A helical minibinder against a Crp/Fnr family regulator

The target is a Crp/Fnr family transcriptional regulator from an Acidobacteriota bacterium, possibly one domain of it: MDNKILRTVPLFDGMGQTALDEILRLTVRKSFSKETILVQENEMGETMYMILSGKVKVTNVGTDGKEVILSVLGPGDFFGEMALLDEEPRSATVVTLDQTEALLLRRKEFMNLLEQNREMLSNLLATLSQRLRHANSQIRSLALLDVLGRIAKLLLEIAEKEGRKLLDGSVVFRRPTHQEIASMVGTSRETVSRMIGELSRDGYLRISGKDIIIRDELNKAFP

The starting design is a 63-residue minibinder: PSLKERLEEIIEELREELEEQEEELLEQLKGNEDKRELVREVFEQMFEELDEVAEEVGEIEPQ

Folding the sequences together gives this model.
Amino acid sequence: MDNKILRTVPLFDGMGQTALDEILRLTVRKSFSKETILVQENEMGETMYMILSGKVKVTNVGTDGKEVILSVLGPGDFFGEMALLDEEPRSATVVTLDQTEALLLRRKEFMNLLEQNREMLSNLLATLSQRLRHANSQIRSLALLDVLGRIAKLLLEIAEKEGRKLLDGSVVFRRPTHQEIASMVGTSRETVSRMIGELSRDGYLRISGKDIIIRDELNKAFP
Amino acid sequence: PSLKERLEEIIEELREELEEQEEELLEQLKGNEDKRELVREVFEQMFEELDEVAEEVGEIEPQ
Repeated sequence: MDNKILRTVPLFDGMGQTALDEILRLTVRKSFSKETILVQENEMGETMYMILSGKVKVTNVGTDGKEVILSVLGPGDFFGEMALLDEEPRSATVVTLDQTEALLLRRKEFMNLLEQNREMLSNLLATLSQRLRHANSQIRSLALLDVLGRIAKLLLEIAEKEGRKLLDGSVVFRRPTHQEIASMVGTSRETVSRMIGELSRDGYLRISGKDIIIRDELNKAFP
Repeated sequence: PSLKERLEEIIEELREELEEQEEELLEQLKGNEDKRELVREVFEQMFEELDEVAEEVGEIEPQ
């Protein structure tokens, strides 16, 4: 097999021909049909996969039985038993989306190659760092969405309890300070200020002096 | 568990995985101080980035 295909795999960037020839000898090329499970959640694995053609999905199945697709990998990508590489905190299942060809490399040989090749080590470290940054971005997004929802729910509760309904269906009530809101929902005052500003810009509420006016759309957006 | 608690668990699991990955790489690279230093530098940066996220999640009030 021509080792030019290995140059399409970013993990091998900058490696010399002799190293690529060795990698080719250590790998096994396999073809998989559509919807084949390559990695099962919670199984021990000794194989790293490098995609030559086709696509795979990386999924997690929750206790409710629903599948969440965490990412789609294609030619040049690799995956294996290293959980962080799949952006899954615990484990992930990897399934082909179409006919897929991959190079298989035993984990032990992979680790030996890292010892021998600084470029491969540097490429792996860059990949791990990038995957962590992506995971961190997803965590931040979930945290901010949860805070926004809790602020909206708090405002709706106050509106129901203390609010006065206006002719257009909006509700007016005395606004708690941003610090009071922050304490009630468990966040910083600065975060509350940003979230209130966002809700106002999007037309869900309006600040009028010490009063706040909540539009009915807020209740519909945060049920 | 609350979303805060779930995110804290995810962060803790990521930290444990990073620690295990660093330990495994350092052990494989025993005797190669140049590569070991590269591993330590990259993982230190990743731990710092994860600590920042942990601090942000920690500001969420539990239910």

Structures and outcomes alike are computed, so each verdict comes from a prediction and not from an assay.

The binder lays two helices across a mostly helical target surface. From helix 1, L7, I11 and L18 meet target L142, A143, I139 and L132, while E24 pairs with target R107. From helix 2, L38, V39, V42, F43 and M46 cover the target's leucines from L121 to L132, and E49 and E56 form salt bridges with target R133 and R140. Each candidate is compared with the parent sequence, the best design so far.

With L18F and L38K, predicted binding is sharply reduced. The leucines lay against target L132 and against target S122 and L125, respectively, and the candidate cannot be placed reliably. A bulky ring or a charge beside hydrophobic surface could each be responsible.

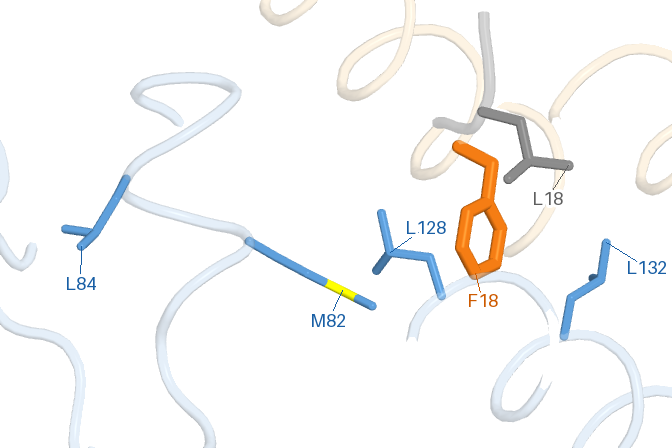
L18F near target M82, L128 and L132, with the old side chain gray, the new one orange and target residues blue. Here and below, any dashes link polar atoms that lie close in one sampled model; the description keeps to bonds found in a majority of the models.

E13L, L29Y, Q45D and M46I together give far lower predicted affinity and no dependable pose. In the parent, E13 and Q45 contribute little contact, whereas L29 meets target E115 and M46 spans target L128, S129 and L132. Branched isoleucine may lack methionine's reach, and tyrosine may crowd the end of helix 1.

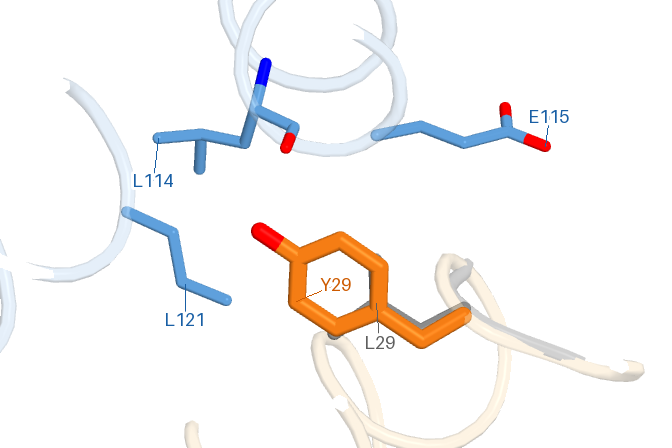
L29Y overlaid on the parent's pose, with target L114, E115 and L121.

The next candidate carries I11S and D34E, and predicted binding is reduced. On helix 2, the longer E34 gains a salt bridge with target R118. On helix 1, serine only grazes target I139, where isoleucine sat firmly, although binder I10 picks up that contact. The lost hydrophobic bulk plausibly outweighs the new charge pair.

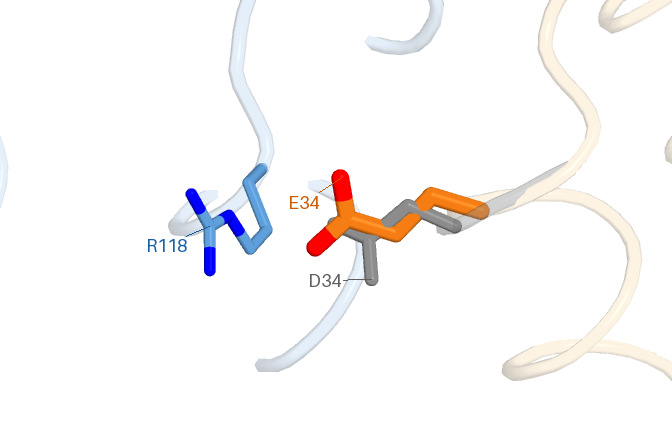
D34E beside target R118.

Q28W with M46Y lowers predicted affinity greatly. Q28 rested on target M111 and hydrogen-bonded to target E115, and M46 lay amid the target's leucines. No trustworthy pose emerges, perhaps because rigid rings fit poorly where flexible side chains were.

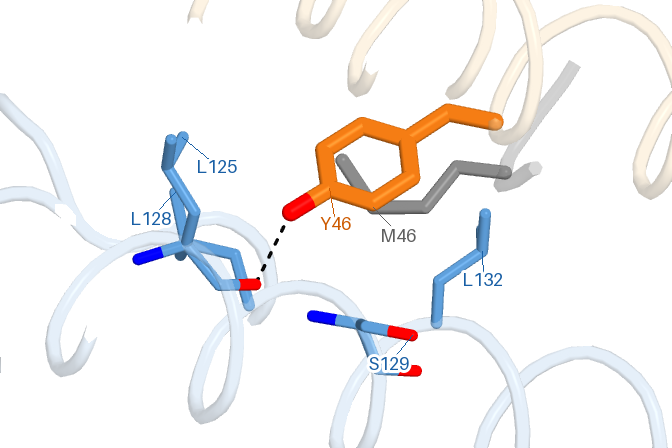
M46Y among target L125, L128, S129 and L132.

For L38W and E61T, predicted binding is much reduced and the placement is uncertain. E61, in the binder's tail, had no stable partner, so suspicion falls on tryptophan being too large for the leucine's place beside target S122 and L125.

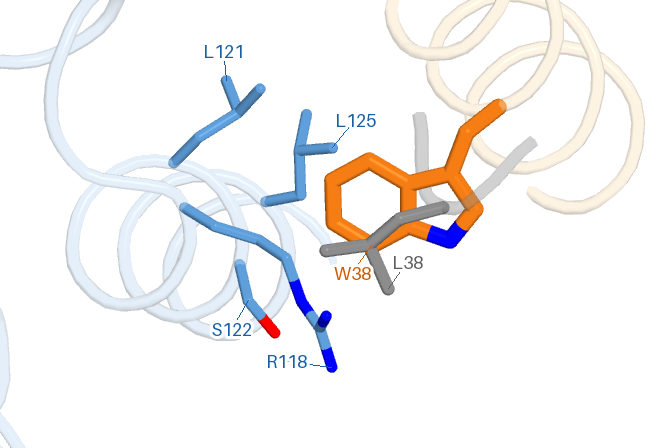
L38W with target R118, L121, S122 and L125.

Pairing I11Y with Q28N on helix 1 leaves predicted affinity far lower, without a settled pose. Tyrosine may overfill the space at target I139, while asparagine, one carbon shorter than glutamine, may miss the hydrogen bond to target E115.

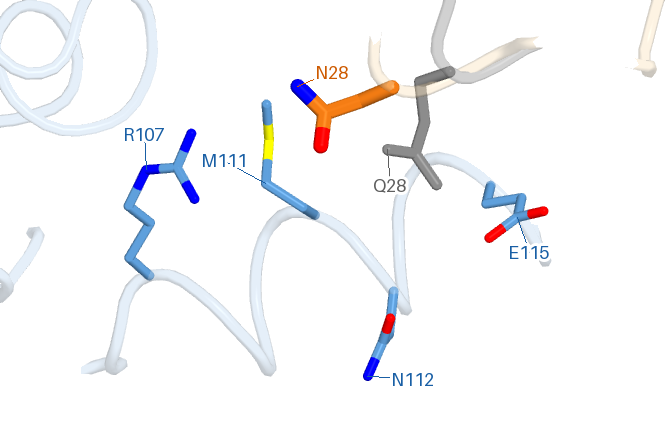
Q28N near target M111, N112 and E115.

With E20R and N32Q, predicted binding is improved. E20 on helix 1 had no lasting contact, but arginine forms a salt bridge with D86 in an acidic patch of the target. In the loop between the binder's helices, glutamine turns a glancing contact with target E115 into a hydrogen bond. Either gain could explain the result, which comes despite binder L38 losing target S122. Both changes enter the parent sequence.

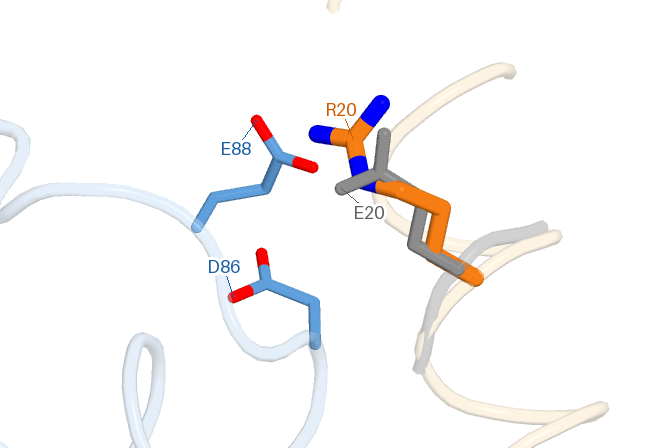
E20R beside target D86 and E88.

K35R and E49Y, both on helix 2, reduce predicted binding steeply. K35 hydrogen-bonded to the backbone of target E115 and lay along target R118 and L121, a niche that arginine's broader tip may not fit. Tyrosine cannot replace the charge that paired with target R133. The new pose is too uncertain to confirm either idea.

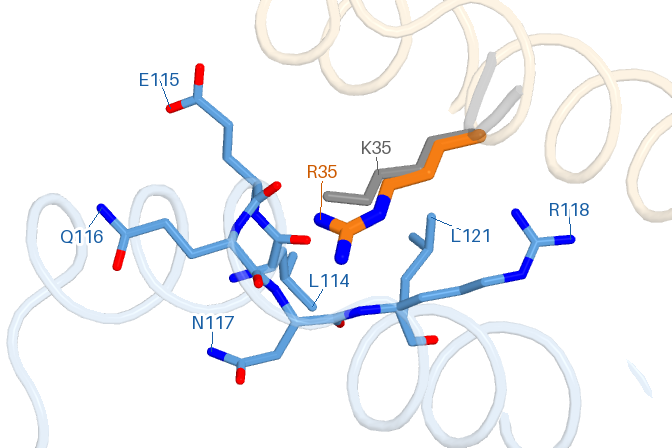
K35R overlaid on the parent's pose, near target E115, R118 and L121.

Combining R20E, F43P, E49M and E61Y gives much lower predicted affinity and no clear placement. The changes remove the charges that paired with target D86 and R133, and put a helix-breaking proline where phenylalanine met target L125. They also replace E61, which in this parent touches target G186 and T187. Several of these could contribute.

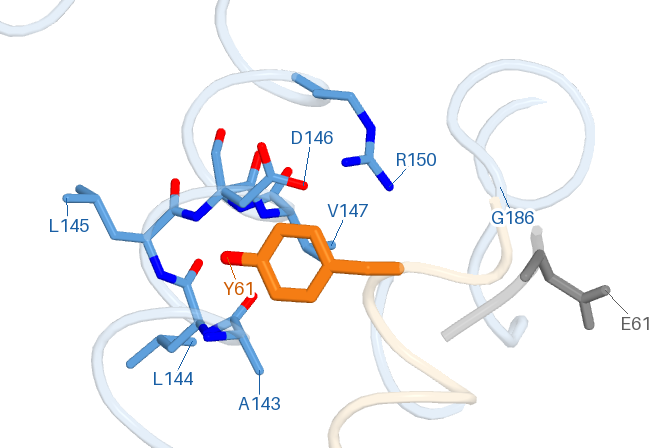
E61Y overlaid on the parent's pose, near target L144, R150 and G186.

Under L7M, I11T, E49K and E56K, predicted binding falls heavily, and the pose is unresolved. L7 sat against target I139, L142 and A143, with I11 lightly alongside. The two lysines replace the acidic partners of target R133 and R140, which makes charge repulsion a likely contributor.

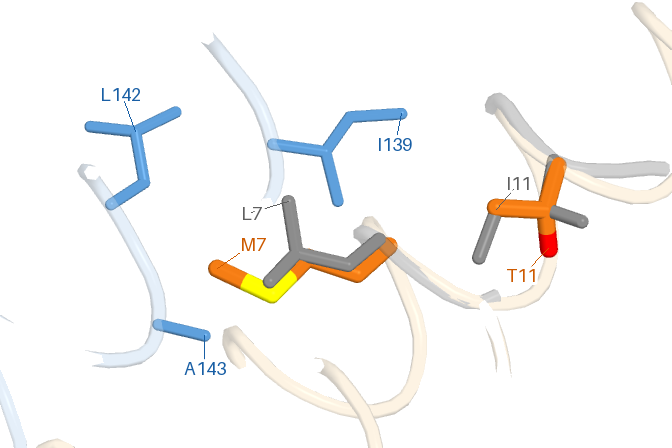
L7M and I11T overlaid on the parent's pose, with target I139, L142 and A143.

A candidate with L7T, L38D, V42I and E49W has far lower predicted affinity. Its contacts cannot be read reliably, but L38 and V42 both covered target L125, where a charged aspartate should be costly. A hydrophobic leucine on helix 1 and the partner of target R133 are gone as well.

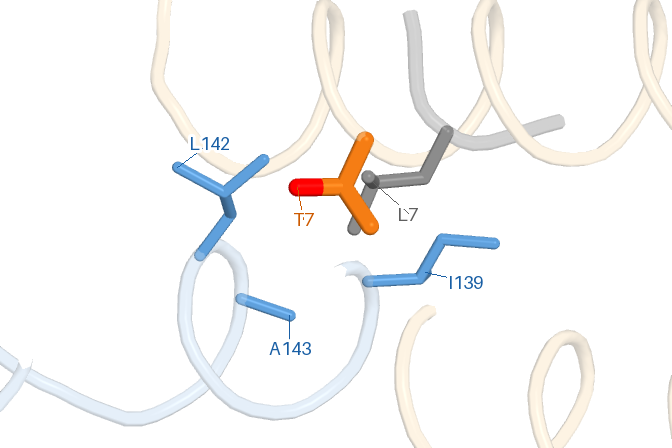
L7T facing target I139, L142 and A143.

With E24D, L25Y, L29M and F43W, predicted binding is reduced. The hydrophobic contacts spread: Y25 leaves target L85 for M111, L114, L124 and L128, M29 adds target L114, and W43 adds target L128. However, the shorter D24 loses the salt bridge to target R107, and binder M46 loses target L128. The added bulk may displace useful contacts as it makes new ones.

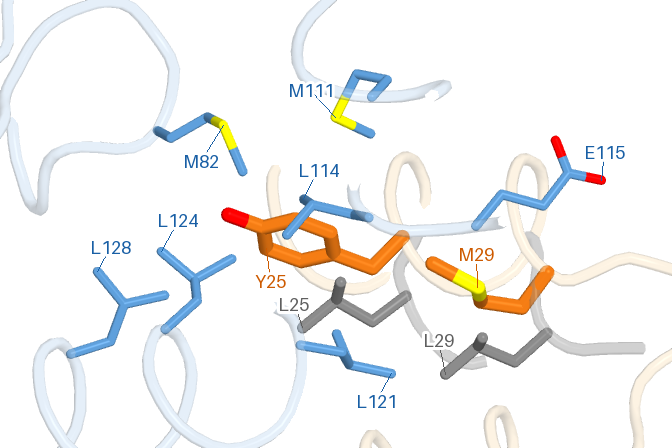
L25Y and L29M among target M111, L114, E115, L121, L124 and L128.

L7F plus Q32P strongly reduces predicted binding, leaving no credible pose. Proline cannot make the loop glutamine's hydrogen bond to target E115, and phenylalanine may be too wide for the site at target I139, L142 and A143.

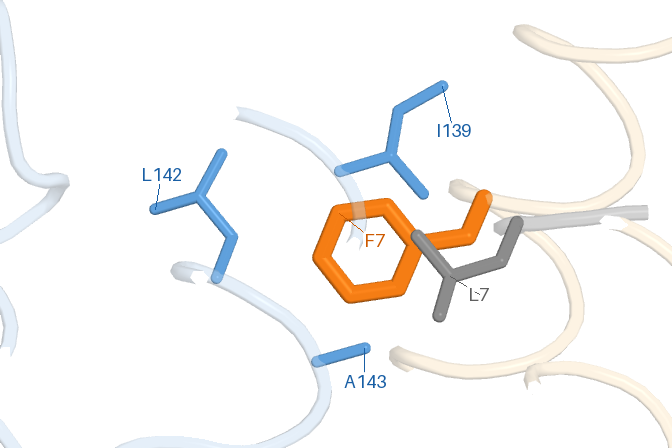
L7F beside target I139, L142 and A143.

After E17W and E49D, predicted affinity is far lower, and the binder shifts on the target. Position 17, formerly brushing target M82, now lies against target R133 and N136. Position 49 gives up its salt bridge to R133 and only skims target M82 and L128. Keeping the negative charge is not enough here, though the tryptophan could be what drives the shift.

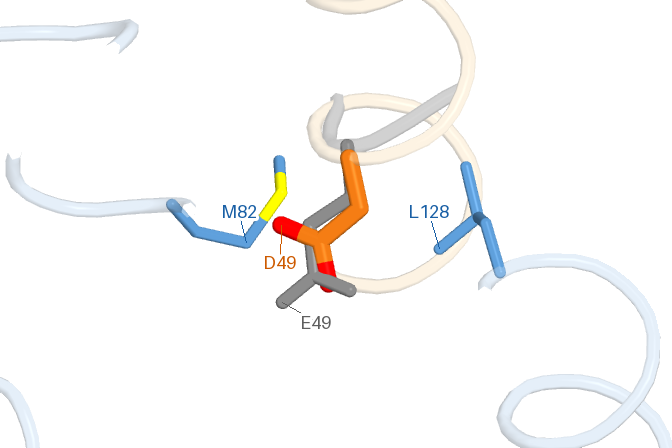
E49D with target M82 and L128, the parent overlaid on the candidate's pose.

E49V and I60T bring a large drop in predicted binding, with no well-defined pose. Valine cannot pair with target R133, and threonine offers less hydrophobic surface where the tail's isoleucine met target A143.

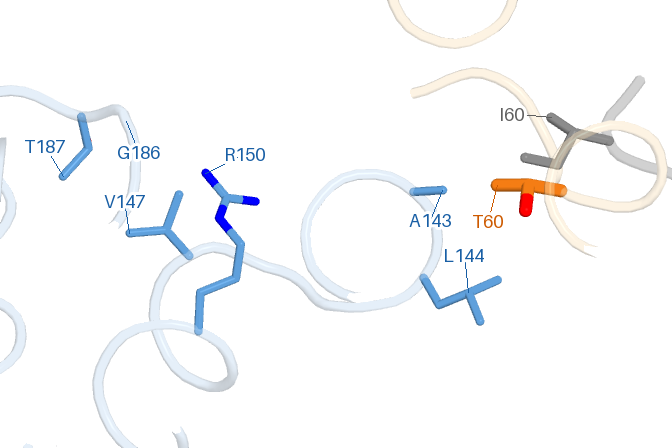
I60T near target A143, L144 and V147.

With L7M, L29M, E59T and I60W, predicted affinity is much lower and the placement doubtful. L7 and I60 both met target A143, L29 met target E115 and L121, and E59 made only faint contacts around target T187. An earlier candidate kept its pose with L29M, so a poor fit around A143 seems the likelier cause.

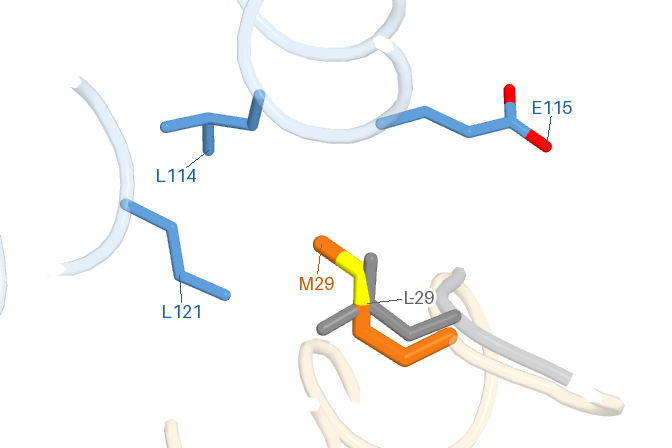
L29M overlaid on the parent's pose, with target L114, E115 and L121.

L50H, I60L, E61P and Q63N together give higher predicted affinity. On helix 2, L50 was only loosely near target L132 and N136, whereas histidine rests on the first and hydrogen-bonds to the second, suiting a half-polar site. L60 keeps target A143 and adds L144. These gains appear to outweigh the tail's lost hydrogen bonds, from positions 61 and 63 to the target backbone at G186 and V185. All four changes are carried forward.

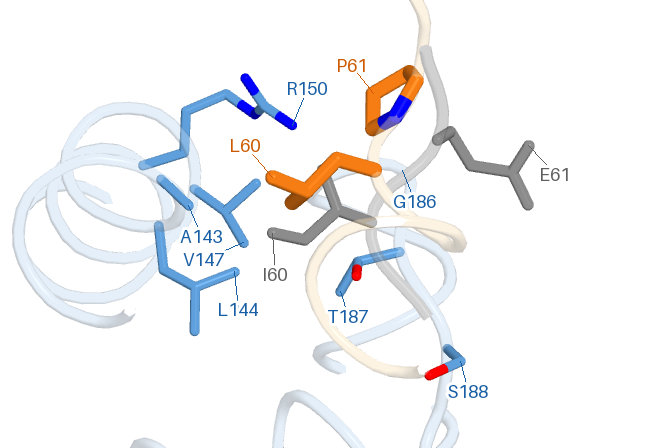
I60L and E61P near target A143, L144, R150 and G186.

With Q21M and T in place of E at position 24 (E24T), predicted binding is improved. On helix 1, methionine keeps glutamine's contact with target M82 and extends to L85 and D86. E24 has no stable partner in this parent, while threonine nestles against target L85 and hydrogen-bonds to its backbone. Binder E17 also reaches target D86. More nonpolar surface and less negative charge probably suit this patch, and both changes are kept.

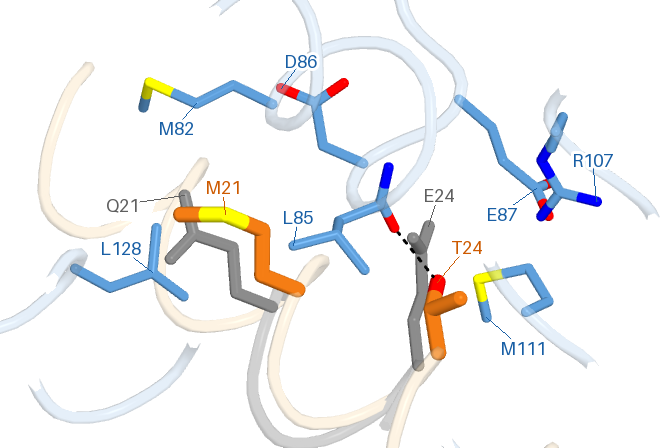
E24T and Q21M with target M82, L85, D86, E87 and R107.

This candidate is the best overall, with far higher predicted affinity than the start and a confidently modelled interface. It carries E20R, Q21M, E24T, N32Q, L50H, I60L, E61P and Q63N: PSLKERLEEIIEELREELERMEETLLEQLKGQEDKRELVREVFEQMFEEHDEVAEEVGELPPN

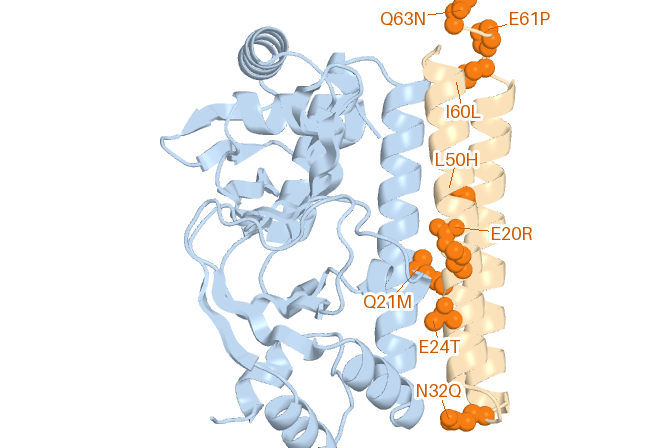
The final complex, with the target pale blue, the binder pale orange and side chains that differ from the start as orange spheres.

The predictions favor a binder that covers the target's hydrophobic stripe from L121 to A143 with closely fitting nonpolar side chains: L7, I11, L14 and L18 on helix 1, L38, V39, V42, F43 and M46 on helix 2, and L60 in the tail. Around these they favor glutamates at 49 and 56 for target R133 and R140, and hydrogen-bond donors at 28, 32 and 35 for target E115. Histidine at 50 suits target N136. The target's patch from M82 to E88 takes methionine at 21, threonine at 24 and arginine at 20, whose salt bridge in the final model is with target E88.

No change is tested alone, so the lessons for single positions are inferences. The predictions disfavor charged or small polar residues on the hydrophobic face, aromatic rings at 7, 11, 18, 38 or 46, and proline within a helix. They also argue for leaving E49 alone, since every candidate that replaces it, even with aspartate, has much lower predicted affinity.